Biochemist: What are the starting sequences?

Structural biologist: The target is a gamma-glutamylcyclotransferase family protein from Aestuariivivens sediminis: MHSTNYLFVYGTLLSDVNNAMSKFLETHSEYVGKGYFPGKLYMVDWYPGAIAIKQGKNKVFGRIYRMSNAQKVLEVLDGYEGIDEGLYKRHIMEVFLESKTVYNCWVYLYNQPITDLEQIQSGDFLNP

The starting antibody Fv is: VH: QVQLVQSGAEVKKPGSSVKVSCKASGYTSTRDTTHWVRQAPGQGLEWMGVIYSRNGVTDYNQRFKGRVTITADESTSTAYMELSSLRSEDTAVYYCARGDYRDIYLEYWGQGTLVTVSS VL: DIVMTQTPLSLSVTPGQPASISCRSSRSMEDIILKRLLHWYLQKPGQSPQLLIYKASERYIGVPDRFSGSGSGTDFTLKISRVEAEDVGVYYCSQEFPDPPTFGQGTKLEIK

Backbone model:
């Protein structure tokens, strides 16, 4: 089984959002640091969705958390992210810090068409 | 379509507790939220808290923290709000309202439950 | 907490005349995000609140096109192009970012 205790979040799970789910993550994990992965960020509604890219300069910025109980936390967050409905999909990805340290993190990637979505050019949900 | 039906009006003494129910029918989703909003006589709307039906995660307005408990029973599609240590200032109409996990506008509202706190 | 300030708090309008209600947020996010988190509700006399406008400018199903919402930054407006007797009630704006959700004080609309 491929697994990790690290979670990278870039959207509504950021602590700045301060909703019930971001508070849940905050109380069940430990903040590690800021990071990014190669990807594009889109405005789905009031919340964003990211896709990974193989080439290009675009980055998706966010934060890395170490979950205290990954199975329990991911079970709750999978429901929030609509995994069963195919809204997001969960993948383990390499996430980079400015120090060049790399973490293997769970990431919720957007799993619906992006054709009509506006790209957040900065790749940073809180600083579009 | 979706209907939210709340329990009936209650008269309570200061220091007691009240538990208001909110039963949903018509629409079912594992990704919905039930919010509680109150309105004192002649006053505006005040958000009290939310429960996420699937996982039971709750969040509360800090003004009520420690006095409000929101629960849900998925098998009956019913949410509950319990307010303890009642004061006369808690006299209000209490509404439940339904949203989605990601759509944070309150699309469906219950009929309201008048709770009167008097000695 | 985000404070939502509505003006005016009370309106008395002759039928057929326009009405305008302002809602100001105490904090702004980027305009694209804030618009999606700003909603308007109408509470008619003796009724529960009902969703009127969501995401600043989208009319909820069944809402007449004489209602329109607009705004950006911290300032949002609900307009009724021609007030009718059925429009009587209290109008609330709301914003749900950051938590907790907050409502404006309400604007009572009456017919002259």

Numbering runs sequentially along each chain. Antibody residues carry VH or VL, and all others are the target's. All structures and outcomes here are computed predictions, not measurements.

Biochemist: How does the antibody sit?

Structural biologist: CDR-H2 lies against helical residues, including A20, M21 and F24. In CDR-H3, VH Y101 rests on G79 and Y80, and VH R102 reaches Y47 and E81. Both chains surround W46, while CDR-L1 covers M43, F125 and P128, and CDR-L3 meets V17 through N19.

Biochemist: What happens with VH V57I and VL E30L?

Structural biologist: Predicted affinity is higher, and this becomes the current lead. VH I57 keeps valine's contacts with M21 and F24, though not A20. VL L30 lies against L126, whereas glutamate touched P128. Leucine plausibly suits that nonpolar surface better, but the mutations arrive together, so neither can take the credit.

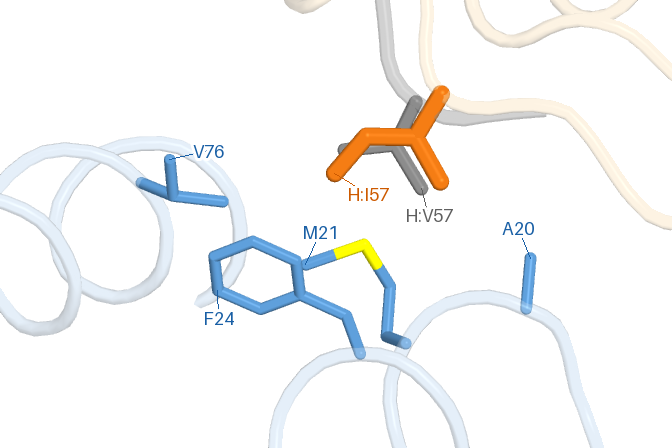
VH V57I near target A20, M21, F24 and V76, with the old side chain gray, the new one orange and target residues blue. Dashes in these pictures mark polar contacts in a single prediction; the discussion ignores those that don't recur across predictions.

Biochemist: And VL P98D on that lead?

Structural biologist: It is expected to hurt badly, so the lead stands. Proline and aspartate both merely graze the target. However, neighboring VL D99 loses its backbone hydrogen bonds to V17 and N18 and its packing on N19, gaining a salt bridge to K23 instead. Proline's rigid ring may hold this loop in shape.

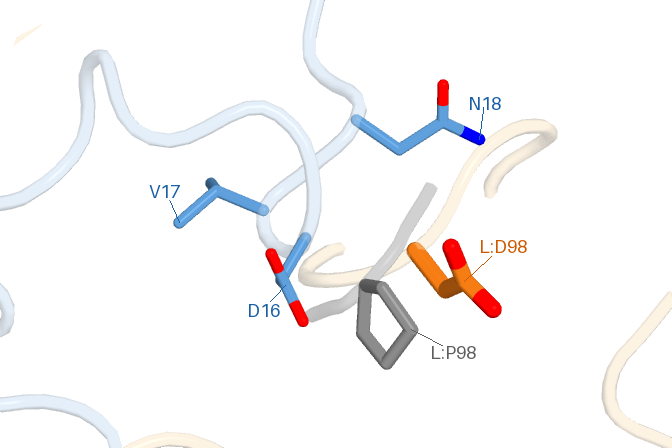
VL P98D beside target D16, V17 and N18.

Biochemist: What about VH N55D with VL I33F?

Structural biologist: Predicted affinity is about the same, and neither is kept. VH D55 settles against V76, which asparagine only brushed, and VL F33 adds W46 to its F125 contact. Meanwhile, VH R54 and VH R102 lose salt bridges to D84 and E85, so gains and losses may cancel.

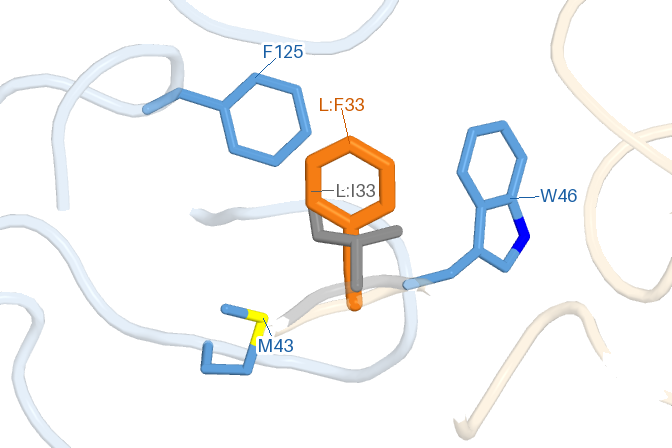
VL I33F with target M43, W46 and F125.

Biochemist: How do VH R54N and VH R102Y fare?

Structural biologist: That design is expected to be a much weaker binder and is dropped. VH N54 gives up the D84 salt bridge and scarcely reaches G79. VH Y102 preserves the backbone hydrogen bond to W46 and packing on Y47 and L87, but cannot pair ionically with E85. Removing both positive charges beside an acidic patch is a plausible cause.

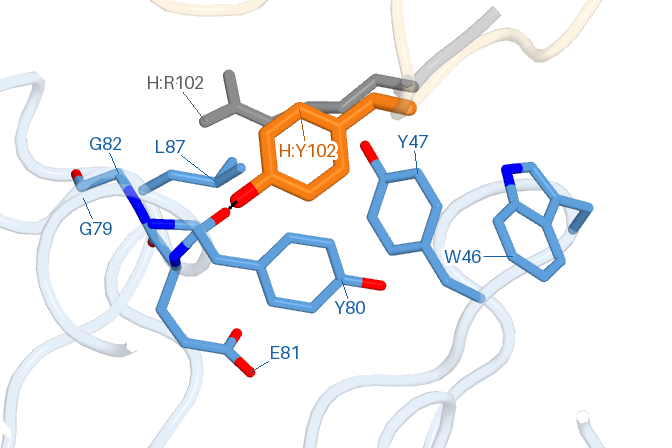
VH R102Y among target W46, Y47, G79, Y80, E81, G82 and L87.

Biochemist: What does VH Y52L do?

Structural biologist: It is expected to make little difference, so tyrosine stays. Leucine loses A20 but still touches M21, suggesting that a nonpolar contact suffices here without an aromatic ring.

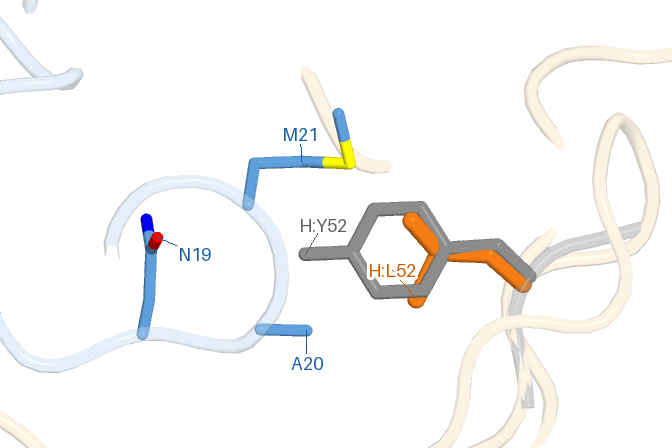
VH Y52L near target N19, A20 and M21.

Biochemist: And a step combining VL I32H and VL F97L?

Structural biologist: The pair is expected to help, and both join the current lead. VL H32 retains P128 and trades isoleucine's M43 contact for a hydrogen bond to the F125 backbone, which a hydrocarbon side chain cannot make. VL L97 touches V17, N19 and W46, where phenylalanine in the preceding lead reached only V17. This step alone cannot separate their contributions.

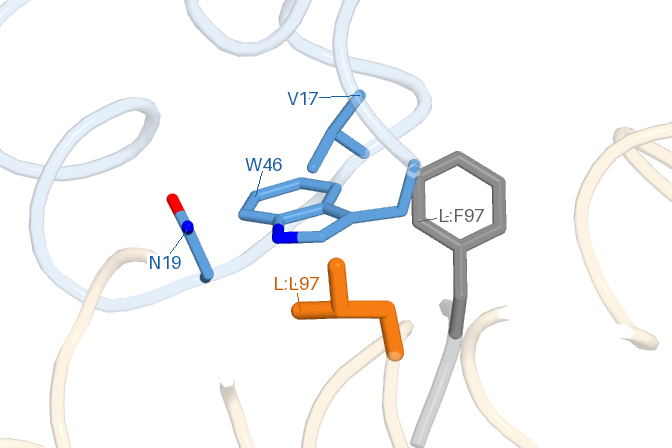
VL F97L with target V17, N19 and W46.

Biochemist: What about VH N55F?

Structural biologist: This is expected to be a stronger binder, and it becomes the current lead. Asparagine hardly touched M21 and V76, whereas phenylalanine lies against V76, G79 and Y80. A broad nonpolar ring probably covers this helical surface better, helped by glycine's lack of a side chain. The gain comes despite VH R54 losing its D84 salt bridge, so that bridge appears dispensable.

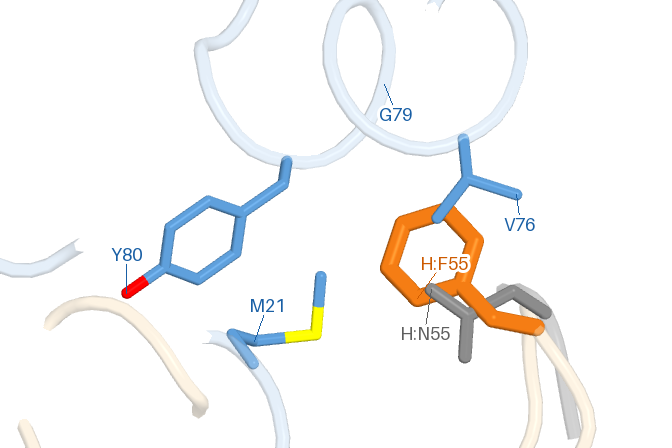
VH N55F near target M21, V76, G79 and Y80.

Biochemist: What follows from VL R36K with VL L97F?

Structural biologist: Predicted affinity barely moves, and the lead is unchanged. VL K36 stays against D45 and W46 but loses arginine's hydrogen bond to the D45 backbone. VL F97 keeps V17 and W46 while losing N19. Since phenylalanine returns without evident cost, VL H32 may explain the earlier gain, though the accompanying lysine leaves that uncertain.

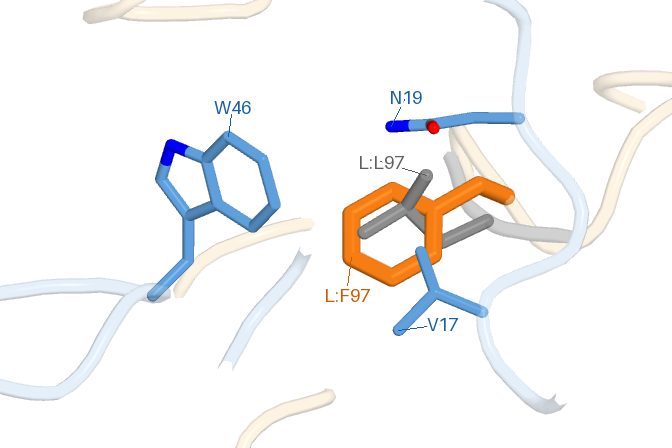
VL L97F beside target V17, N19 and W46.

Biochemist: And VL M29K with VL R36M?

Structural biologist: They are expected to neither help nor hurt, and are not carried forward. VL K29 turns methionine's packing on D16 into a salt bridge. VL M36 loses the charge and the D45 backbone hydrogen bond, yet still lies along D45 and W46. A long side chain may be what matters there, unless the new bridge masks a loss.

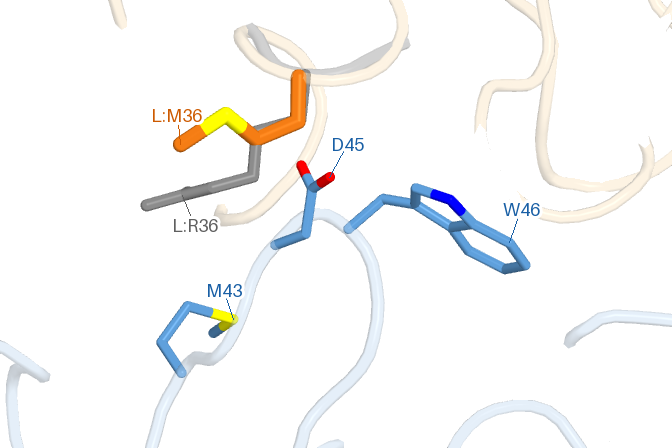
VL R36M with target M43, D45 and W46.

Biochemist: How about VH Y101H and VL I33D?

Structural biologist: Predicted affinity is lower, so the lead holds. VH H101 still touches Y80 but loses tyrosine's hydrogen bond to the G79 backbone. VL D33 makes no stable contact, whereas isoleucine rested on M43 and F125. A short, charged side chain is a poor match for that greasy patch, though either mutation could be responsible.

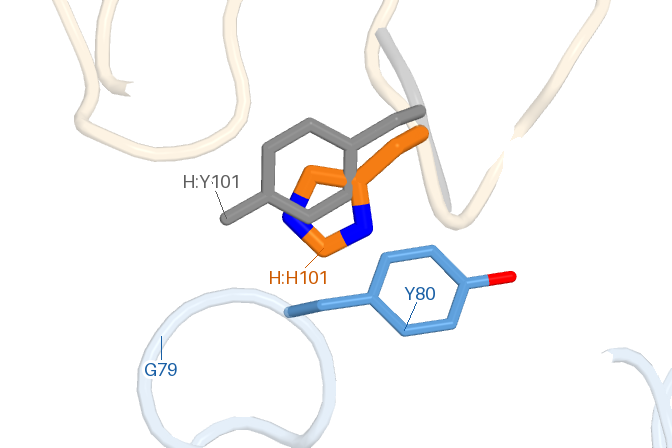
VH Y101H near target G79 and Y80.

Biochemist: What does VH Y101E do alone?

Structural biologist: It is expected to hurt and is discarded. Glutamate loses both the G79 hydrogen bond and the packing on Y80, only skimming those residues. With no second mutation involved, this suggests that tyrosine's ring and hydrogen-bond donor are useful here.

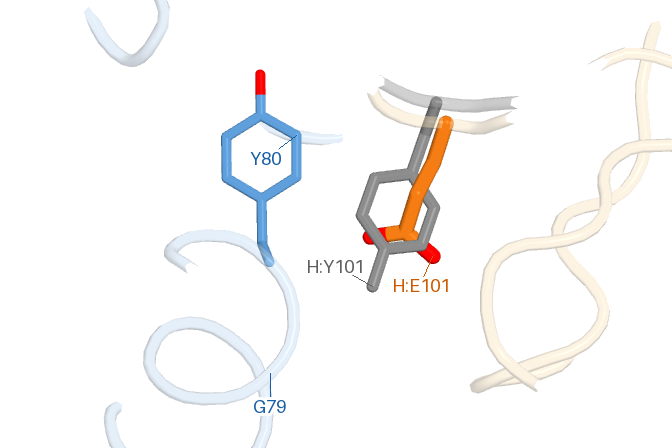
VH Y101E beside target G79 and Y80.

Biochemist: And VH Y101R with VL D99L?

Structural biologist: Predicted affinity is far lower, and the lead stays. VH R101 hydrogen-bonds to the G79 and Y80 backbones and forms a salt bridge with E85, but no longer packs against Y80. VL L99 keeps aspartate's contacts with N18 and N19 and engages N18 further. Elsewhere, VL L30 loses F125 and L126. Lost packing may contribute, but the contacts do not readily explain so large a drop.

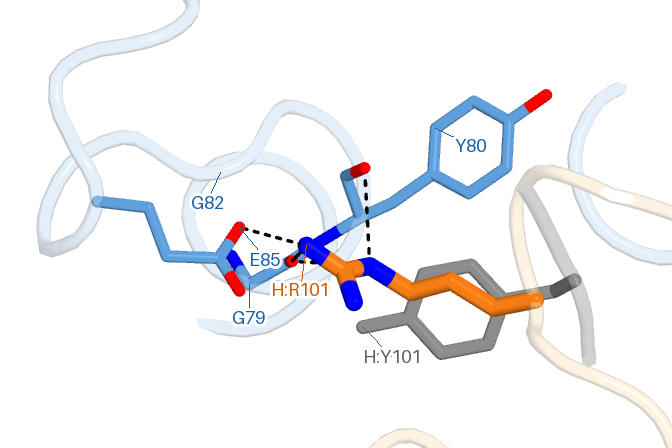
VH Y101R with target G79, Y80, G82 and E85.

Biochemist: What about VH I57V and VL I33V?

Structural biologist: The design is expected to bind about as well as the lead, which keeps both isoleucines. VH V57 touches the same A20, M21 and F24, while VL V33 retains M43 and F125 and adds W46. Both sites seem to tolerate a smaller branched side chain. That hints, without isolating it, that VL E30L drove the first step's gain.

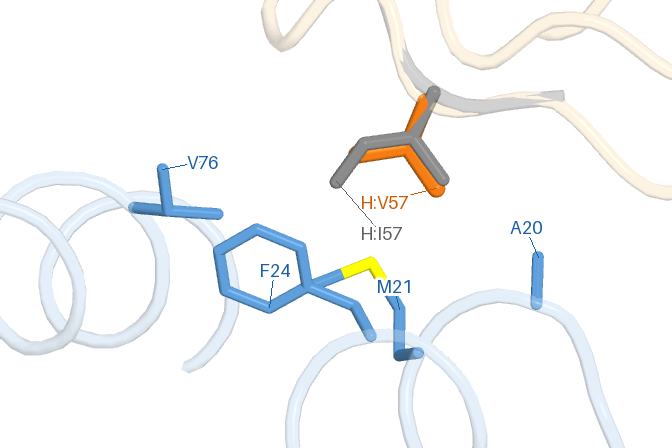
VH I57V near target A20, M21, F24 and V76.

Biochemist: And VH Y101H with VH R102I?

Structural biologist: This is expected to be a weaker binder, so neither is adopted. VH H101 stays against Y80 and hydrogen-bonds to its backbone instead of G79's. VH I102 keeps the W46 backbone bond and Y47 contact, but loses L87, the Y80 hydrogen bond and the E85 salt bridge. Arginine's reach and charge probably matter, although histidine may share the blame.

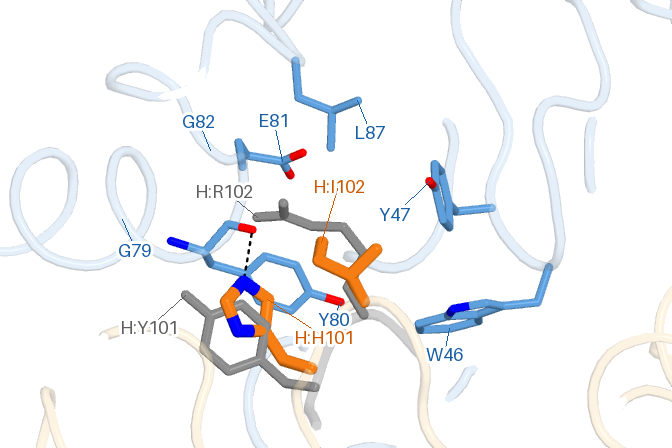
VH R102I and VH Y101H among target W46, Y47, G79, Y80, E81, G82 and L87.

Biochemist: Which design comes out best overall?

Structural biologist: The one carrying VH N55F and V57I with VL E30L, I32H and F97L. Its predicted affinity is far higher than the starting design's, and its interface is modelled with confidence.

Its sequence is: VH: QVQLVQSGAEVKKPGSSVKVSCKASGYTSTRDTTHWVRQAPGQGLEWMGVIYSRFGITDYNQRFKGRVTITADESTSTAYMELSSLRSEDTAVYYCARGDYRDIYLEYWGQGTLVTVSS VL: DIVMTQTPLSLSVTPGQPASISCRSSRSMLDHILKRLLHWYLQKPGQSPQLLIYKASERYIGVPDRFSGSGSGTDFTLKISRVEAEDVGVYYCSQELPDPPTFGQGTKLEIK

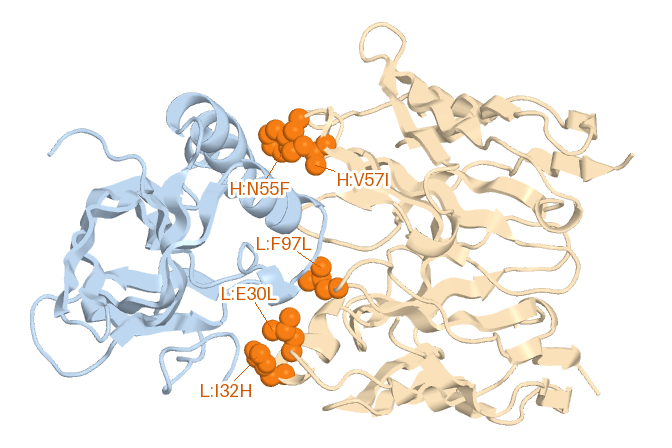
The whole final complex, with the target pale blue, the binder pale orange and side chains that differ from the start as orange spheres.

Biochemist: So what does this target want from a binder?

Structural biologist: The predictions favor aromatic coverage around V76, G79 and Y80, from phenylalanine at VH 55 and tyrosine at VH 101. They also favor keeping proline at VL 98 and, less certainly, arginine at VH 102 facing E85. Near F125, L126 and P128, leucine at VL 30 and a hydrogen-bonding histidine at VL 32 look useful, though neither is tested alone.

VH 52, VH 57, VL 33 and VL 97 appear to accept varied hydrophobic side chains, and VL 36 a long one beside W46. The predictions argue against aspartate at VL 98, glutamate at VH 101, removing both VH R54 and VH R102, and probably an acid at VL 33. An added salt bridge does not by itself signal higher predicted affinity, especially where packing is lost.